The target is a MoaD/ThiS family protein from a Chloroflexota bacterium.

Target sequence: MRSRWSLRGDLVRYFDGGDDLRSPEVHMERSMALVFIPALMRPRTGGKDRVEVEGRTLRQVIENLDQMFPGMKALIVTDGGLSPGVALAVNGEPTEEGLLMDVPEGAEVQILPAIGGG

Starting minibinder sequence: PSYDEALDILQRLLDDYVPGEATYEEFKAKGEKTISQLKGKNKSILKKAFEDALKILKKAPGKKLKKKEKRKNNRKLDKIFKKARKAAAAQ

Backbone model:
């Protein structure tokens, strides 16, 4: 009757019958961050000002964000590094490590305009 | 691969290594393969950047570093690849 959860191809234990069907896959824990989208980029995220994104480094987060909203990586990454005029922070701390900065589970990632003449 | 594609590949390999999703030996092997497939005068620039990165990573292969030391190493790695980008543009 109400088994319409669904289904992106992953097996979800949240089916209403939870008792019968679960994937027994042993999986590495997923690491999710909450990414804050600056106003100028929000048209590319359908107006959302924050999006949950998987990733354990800033690069992984940005690449996964781009898979969700194509075009985001091009705004943030140029030649394998941060684009001019873009800054990133994790839990309010601006990265000095470029895109290698670790993103802990549950972290907040801020995409910000960078001030300065580049 | 092009120089830019190879650089992006190496940076992605670091993204797997830094959070512990890949080992030092996996990074080294895949990075060496990427460099060997690169052609042209820019190869030596990226090869040097890769070798400098290996030196940093070899000092603590697979070791859990304290947060401050990990950030210091990550800044050095980021600087190495920034320099490689600038040096290639200067040629």
């Amino acid at each position: 009757m109400r088994s319409r959860w669904s289904l992106r191809g992953d097996l979800v234990r949240y089916f209403d019958g939870g008792d019968d069907l679960r994937s027994p896959e042993v999986h590495m824990e997923r690491s999710m961050a909450l990414v804050f989208i600056p106003a100028l980029m929000r048209p590319r995220t359908g107006g959302k000002d924050r999006v949950e994104v998987e990733g354990r480094t800033l690069r992984q987060v940005i690449e996964n964000l781009d898979q969700m909203f194509p075009g985001m990586k091009a705004l943030i990454v140029t030649d394998g590094g941060l684009s001019p005029g873009v800054a990133l922070a994790v839990n309010g701390e601006p990265t000095e490590e470029g895109l290698l900065m670790d993103v802990p589970e549950g972290a907040e990632v801020q995409i910000l305009p960078a001030i300065g003449g580049g | 691969p092009s120089y830019d594609e190879a650089l992006d590949i190496l940076q992605r390999l670091l993204d797997d290594y830094v959070p512990g999703e890949a080992t030092y030996e996996e990074f080294k092997a895949k990075g060496e393969k990427t460099i060997s497939q690169l052609k042209g005068k820019n190869k030596s620039i990226l090869k040097k950047a890769f070798e400098d990165a290996l030196k940093i990573l070899k000092k603590a292969p697979g070791k859990k570093l304290k947060k401050k030391e990990k950030r210091k190493n990550n800044r050095k790695l980021d600087k190495i690849f920034k320099k490689a980008r600038k040096a290639a543009a200067a040629q």

All structures are computer models, and their binding effects are predicted rather than measured.

## Step 1: R12K

Binder Arg12, in helix 1, lies near the like-charged target Lys73. Swapped into the starting design, the first parent, R12K leaves predicted binding essentially unaltered and is not kept. Lys12 only grazes target Glu63, so exchanging one positive side chain for another probably matters little.

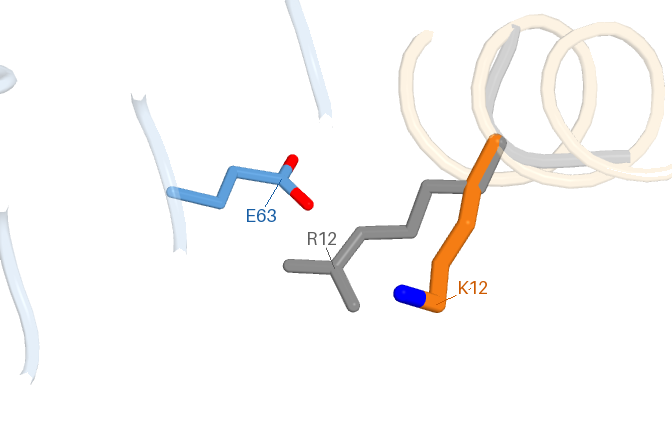
R12K near target Glu63, with the old binder laid onto the new pose (old side chain gray, new one orange, target residues blue). Dashes in these pictures mark polar contacts in a single prediction; only those that persist from model to model count as bonds in the text.

## Step 2: N74S

Binder Asn74, in helix 4, hydrogen-bonds to target Glu97 and rests against both Glu97 and Leu100. According to the model, N74S greatly diminishes binding, and the parent stays. The variant cannot be placed reliably on the target; serine may be too short to reproduce the amide's contacts.

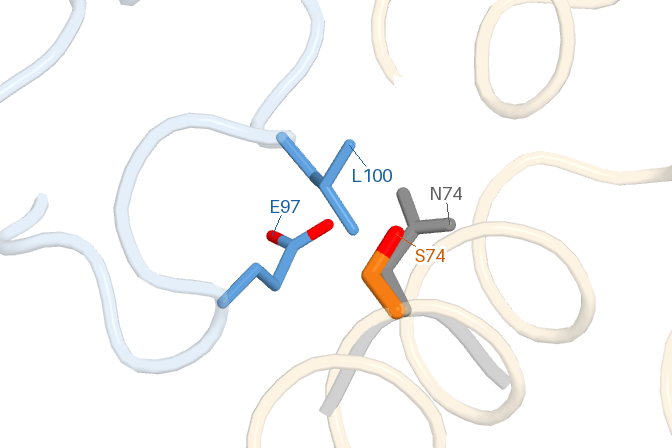
N74S laid onto the parent's pose, with target Glu97 and Leu100.

## Step 3: N74R

N74R replaces the same amide, beside target Glu97 and Leu100, with a long, positive side chain. Given this substitution, the binder is expected to bind far worse, so Asn74 remains. Again no reliable pose emerges. Although arginine could complement the target glutamate's charge, it may be too large for the site.

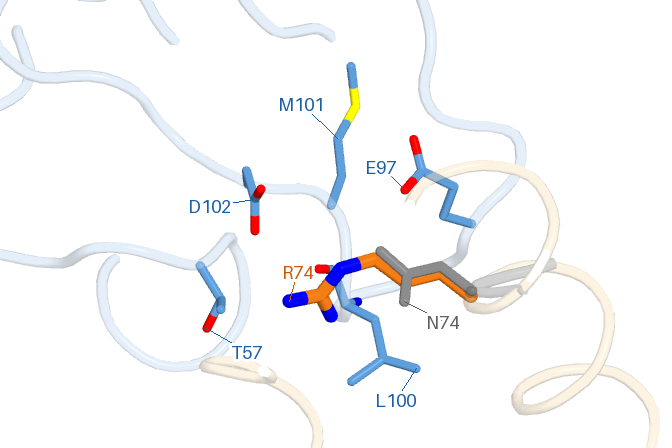
N74R laid onto the parent's pose, with target Thr57, Glu97, Leu100, Met101 and Asp102.

## Step 4: R71S

Binder Arg71, in helix 4, forms salt bridges with target Glu93 and Glu97. With R71S, predicted target engagement is comparable to that of the parent, which is retained. Ser71 touches and hydrogen-bonds to target Glu97, but both bridges disappear, as does one between binder Arg75 and target Glu96. These charge pairs may add little, or the new hydrogen bond may compensate.

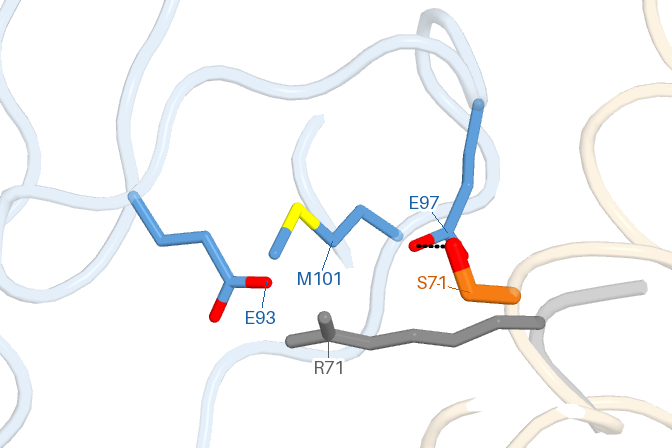
R71S with target Glu93, Glu97 and Met101.

## Step 5: Q11M

Binder Gln11, in helix 1, lies against target Arg59 and hydrogen-bonds to it. Introduced into the parent, Q11M boosts predicted binding and is carried forward. The pose shifts, leaving Met11 only brushing target Arg59. Binder Arg12 approaches that same positive residue, and binder Arg75 loses its bridge to target Glu96. These contacts do not explain the gain.

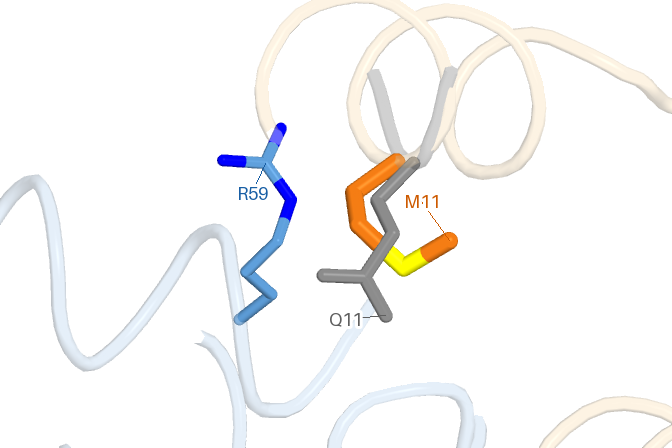
Q11M near target Arg59, with the old binder laid onto the new pose.

## Step 6: D15V

Binder Asp15, in helix 1, hydrogen-bonds to target Thr57 and forms a salt bridge with target Arg59. The model indicates that D15V diminishes binding, so the parent stands. Val15 sits against target Thr57, Arg59 and Gln60, and binder Leu14 loses contact with target Leu100. A branched, nonpolar group may suit this polar patch poorly, despite new bridges from binder Asp8 and Arg75 to target Arg59 and Glu96, respectively.

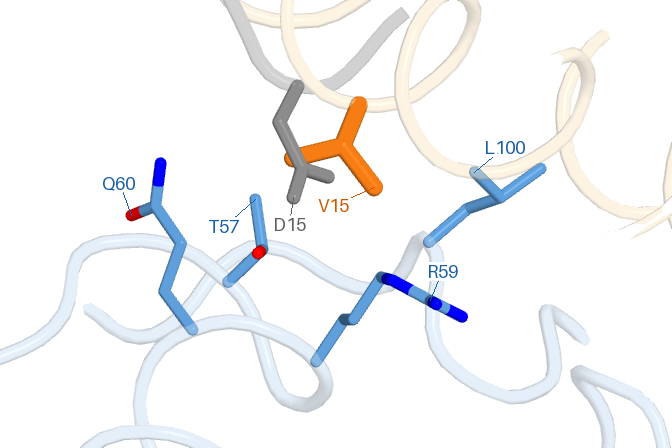
D15V with target Thr57, Arg59, Gln60 and Leu100.

## Step 7: D15P

D15P also removes the carboxylate that engages target Thr57 and Arg59. With proline here, the binder is expected to bind about as well as the parent, which stays. Pro15 makes only glancing contact with target Leu100. The pose shifts and separates binder Arg12 from target Arg59, so reduced repulsion may offset the lost bonds.

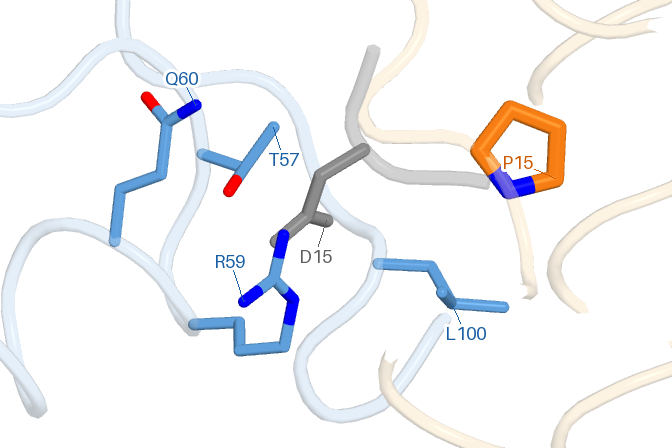
D15P with target Thr57, Arg59, Gln60 and Leu100.

## Step 8: L77P

Binder Leu77, in helix 4, makes hydrophobic contact with target Leu100. With L77P, computed engagement is sharply reduced, and the substitution is dropped. The model finds no dependable pose. Proline probably both removes the leucine's packing and disturbs the helix, since it lacks a backbone amide hydrogen.

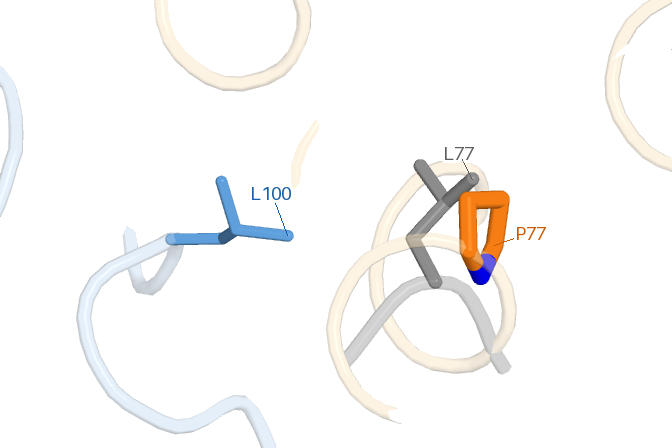
L77P laid onto the parent's pose, with target Leu100.

## Step 9: D4K

Binder Asp4, early in helix 1, has no consistent target contact. Placed in the parent, D4K strengthens predicted binding and joins Q11M. In a shifted pose, binder Lys4 and Leu7 rest against target Asp79, while binder Asp8 and Arg12 bridge to target Lys73 and Glu63, respectively. The longer side chain may support these contacts, which seem to outweigh the loss of binder Leu14's contact with target Leu100 and binder Asp15's bridge to target Arg59.

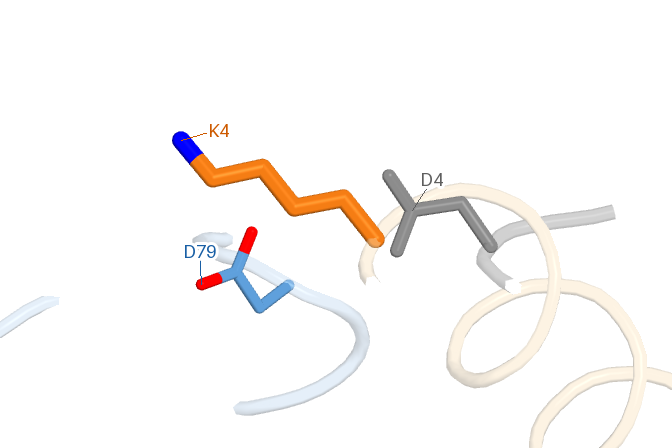
D4K with target Asp79.

## Step 10: K4N

K4N puts a shorter, neutral residue in place of the lysine touching target Asp79. By the model's account, binding likely weakens, so Lys4 stays. Asn4 makes no lasting contact, binder Leu7 leaves target Asp79, and binder Asp8 loses its bridge to target Lys73. Some earlier contacts return elsewhere, but apparently do not make up for the shorter reach.

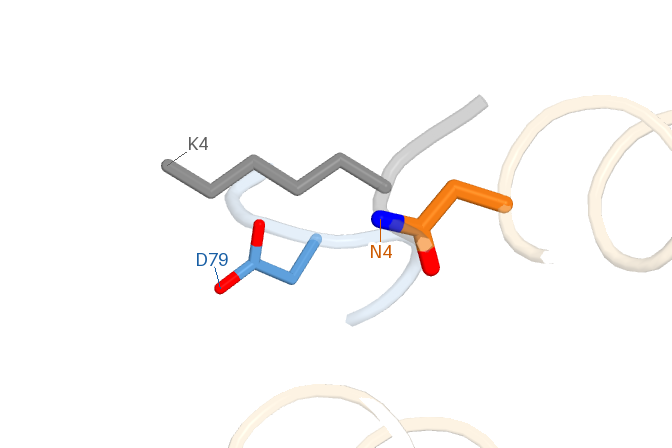
K4N with target Asp79.

## Step 11: D15S

Binder Asp15 now hydrogen-bonds to target Thr57 and Gln60 and touches target Arg59 without a salt bridge. Given D15S, the binder is predicted to bind better and becomes the parent. Ser15 keeps the bond to Thr57 and the contact with Arg59, while binder Arg12 parts from target Glu63 and Lys73. A small hydroxyl may suit this patch because it hydrogen-bonds, unlike valine, without partly burying an unpaired charge.

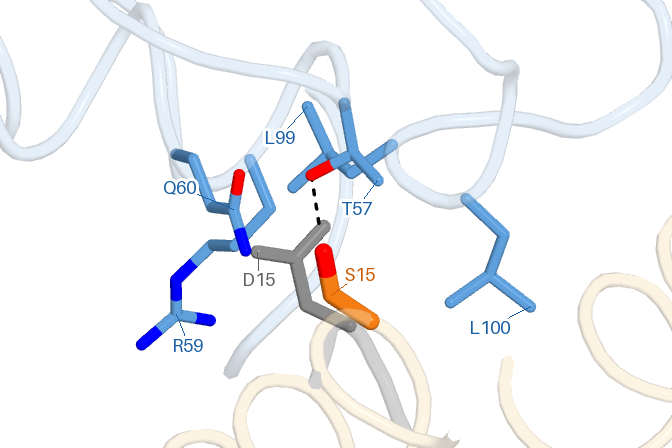
D15S with target Thr57, Arg59, Gln60, Leu99 and Leu100, the old binder laid onto the new pose.

## Step 12: P19A

Binder Pro19, at the end of helix 1, has no persistent target contact in the parent. With P19A, modelled engagement improves, and the substitution is kept. Ala19 only skims target Arg56, Thr57 and Gln60, which hardly explains the gain. Removing the proline ring may let the helix end settle more favorably.

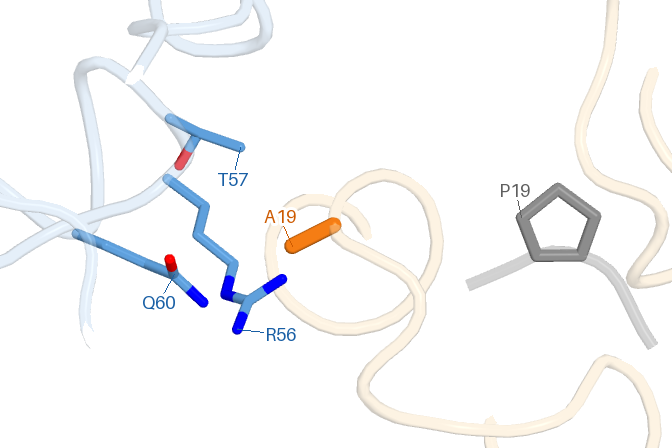
P19A with target Arg56, Thr57 and Gln60, the old binder laid onto the new pose.

## Step 13: N74F

Binder Asn74 now hydrogen-bonds to both target Glu97 and the backbone of target Leu100. Swapped into the parent, N74F severely impairs predicted binding and is discarded. Phe74 lies against Glu97 but makes neither bond. Together with the serine and arginine results, this suggests that the site needs asparagine's size as well as its polarity.

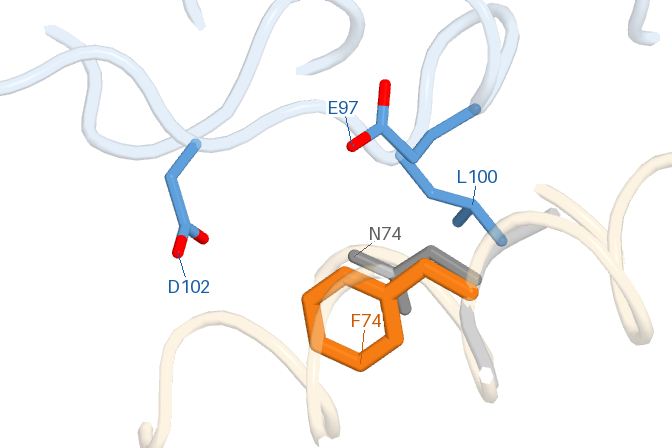
N74F with target Glu97, Leu100 and Asp102.

## Step 14: R12Q

Binder Arg12 sits close to another positive residue, target Arg59. The model suggests that R12Q has no appreciable effect on binding, and the parent stays. Gln12 touches Arg59 only lightly, while binder Asp8 nears target Glu63, possibly trading one repulsion for another.

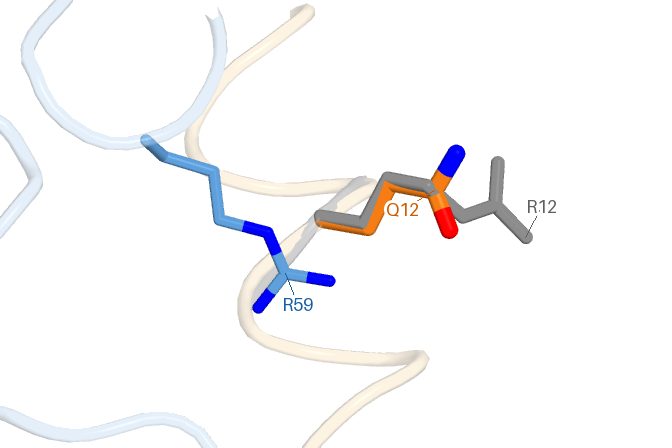
R12Q near target Arg59, with the old binder laid onto the new pose.

## Step 15: D16N

Binder Asp16, in helix 1, hydrogen-bonds to target Gln60. If given D16N, the binder is expected to bind much as before, so Asp16 remains. Asn16 preserves the bond, suggesting that the negative charge is dispensable.

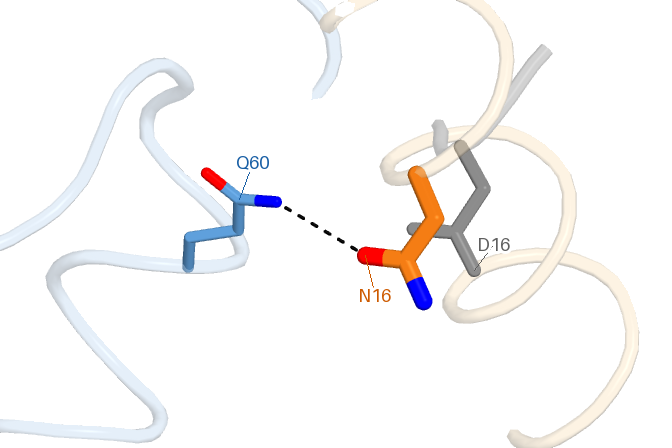
D16N with target Gln60.

## Step 16: L14F

Binder Leu14, in helix 1, again rests against target Leu100 in this parent. With L14F, predicted engagement is reduced, and leucine is retained. Although larger, Phe14 scarcely contacts Leu100; its rigid ring probably fits less well than the aliphatic chain.

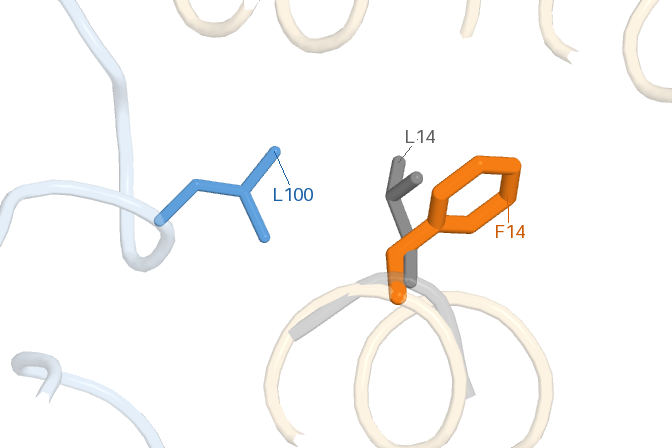
L14F with target Leu100.

## Step 17: D16E

D16E lengthens the acidic binder side chain that hydrogen-bonds to target Gln60. In the parent, it leaves computed binding about the same and is not adopted. Glu16 makes only marginal contact with Gln60, so the lost hydrogen bond probably contributes little.

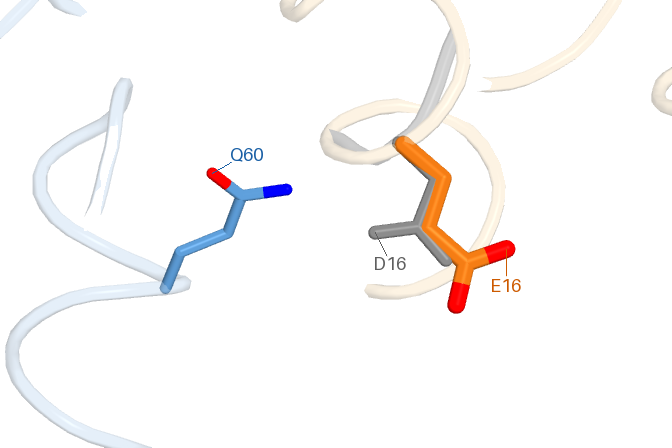
D16E with target Gln60.

## Step 18: K4E

K4E reverses the charge of the binder residue lying against target Asp79. According to the model, binding is likely about unchanged, and Lys4 stays. Glu4 still contacts Asp79 despite their like charges, and binder Asp8 approaches target Glu63. Since lysine and glutamate fare alike, while aspartate and asparagine trail lysine, length appears to matter more than charge.

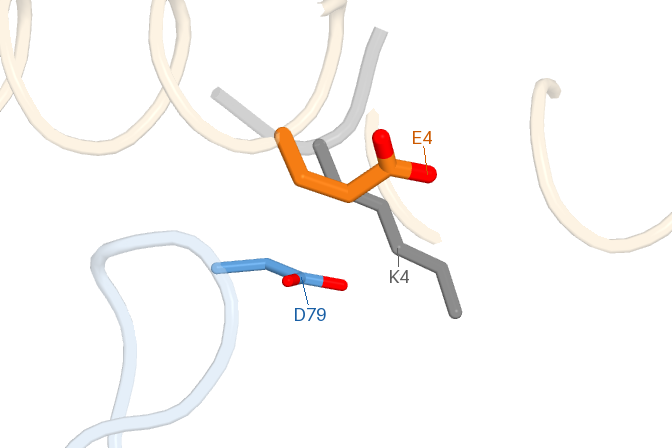
K4E with target Asp79.

## Final design and target preferences

The best design carries D4K, Q11M, D15S and P19A. It is predicted to bind far better than the starting design, and its interface is modelled with confidence.

Final sequence: PSYKEALDILMRLLSDYVAGEATYEEFKAKGEKTISQLKGKNKSILKKAFEDALKILKKAPGKKLKKKEKRKNNRKLDKIFKKARKAAAAQ

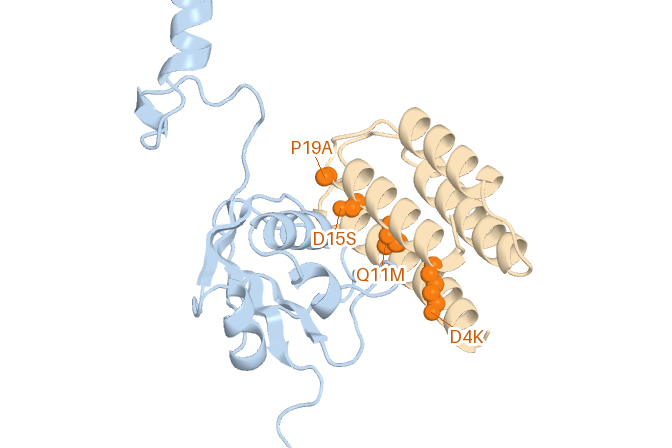
The final complex, with the target pale blue, the binder pale orange and side chains that differ from the start as orange spheres.

The predictions favor a binder that surrounds target Leu100 with nonpolar, nonaromatic side chains, here Met11, Leu14, Val18 and Leu77. Beside them, binder Asn74 is the clearest requirement, with an amide that bonds to target Glu97 and the Leu100 backbone. In binder helix 1, they favor a side chain at position 4 long enough to reach target Asp79, a small hydroxyl at 15 for target Thr57, and alanine over proline at 19. Charge appears less important at binder positions 12, 16 and 71, which tolerate the substitutions tried.

The predictions argue against serine, arginine or phenylalanine at binder position 74, proline at 77, phenylalanine at 14, valine at 15, and the shorter aspartate or asparagine at 4.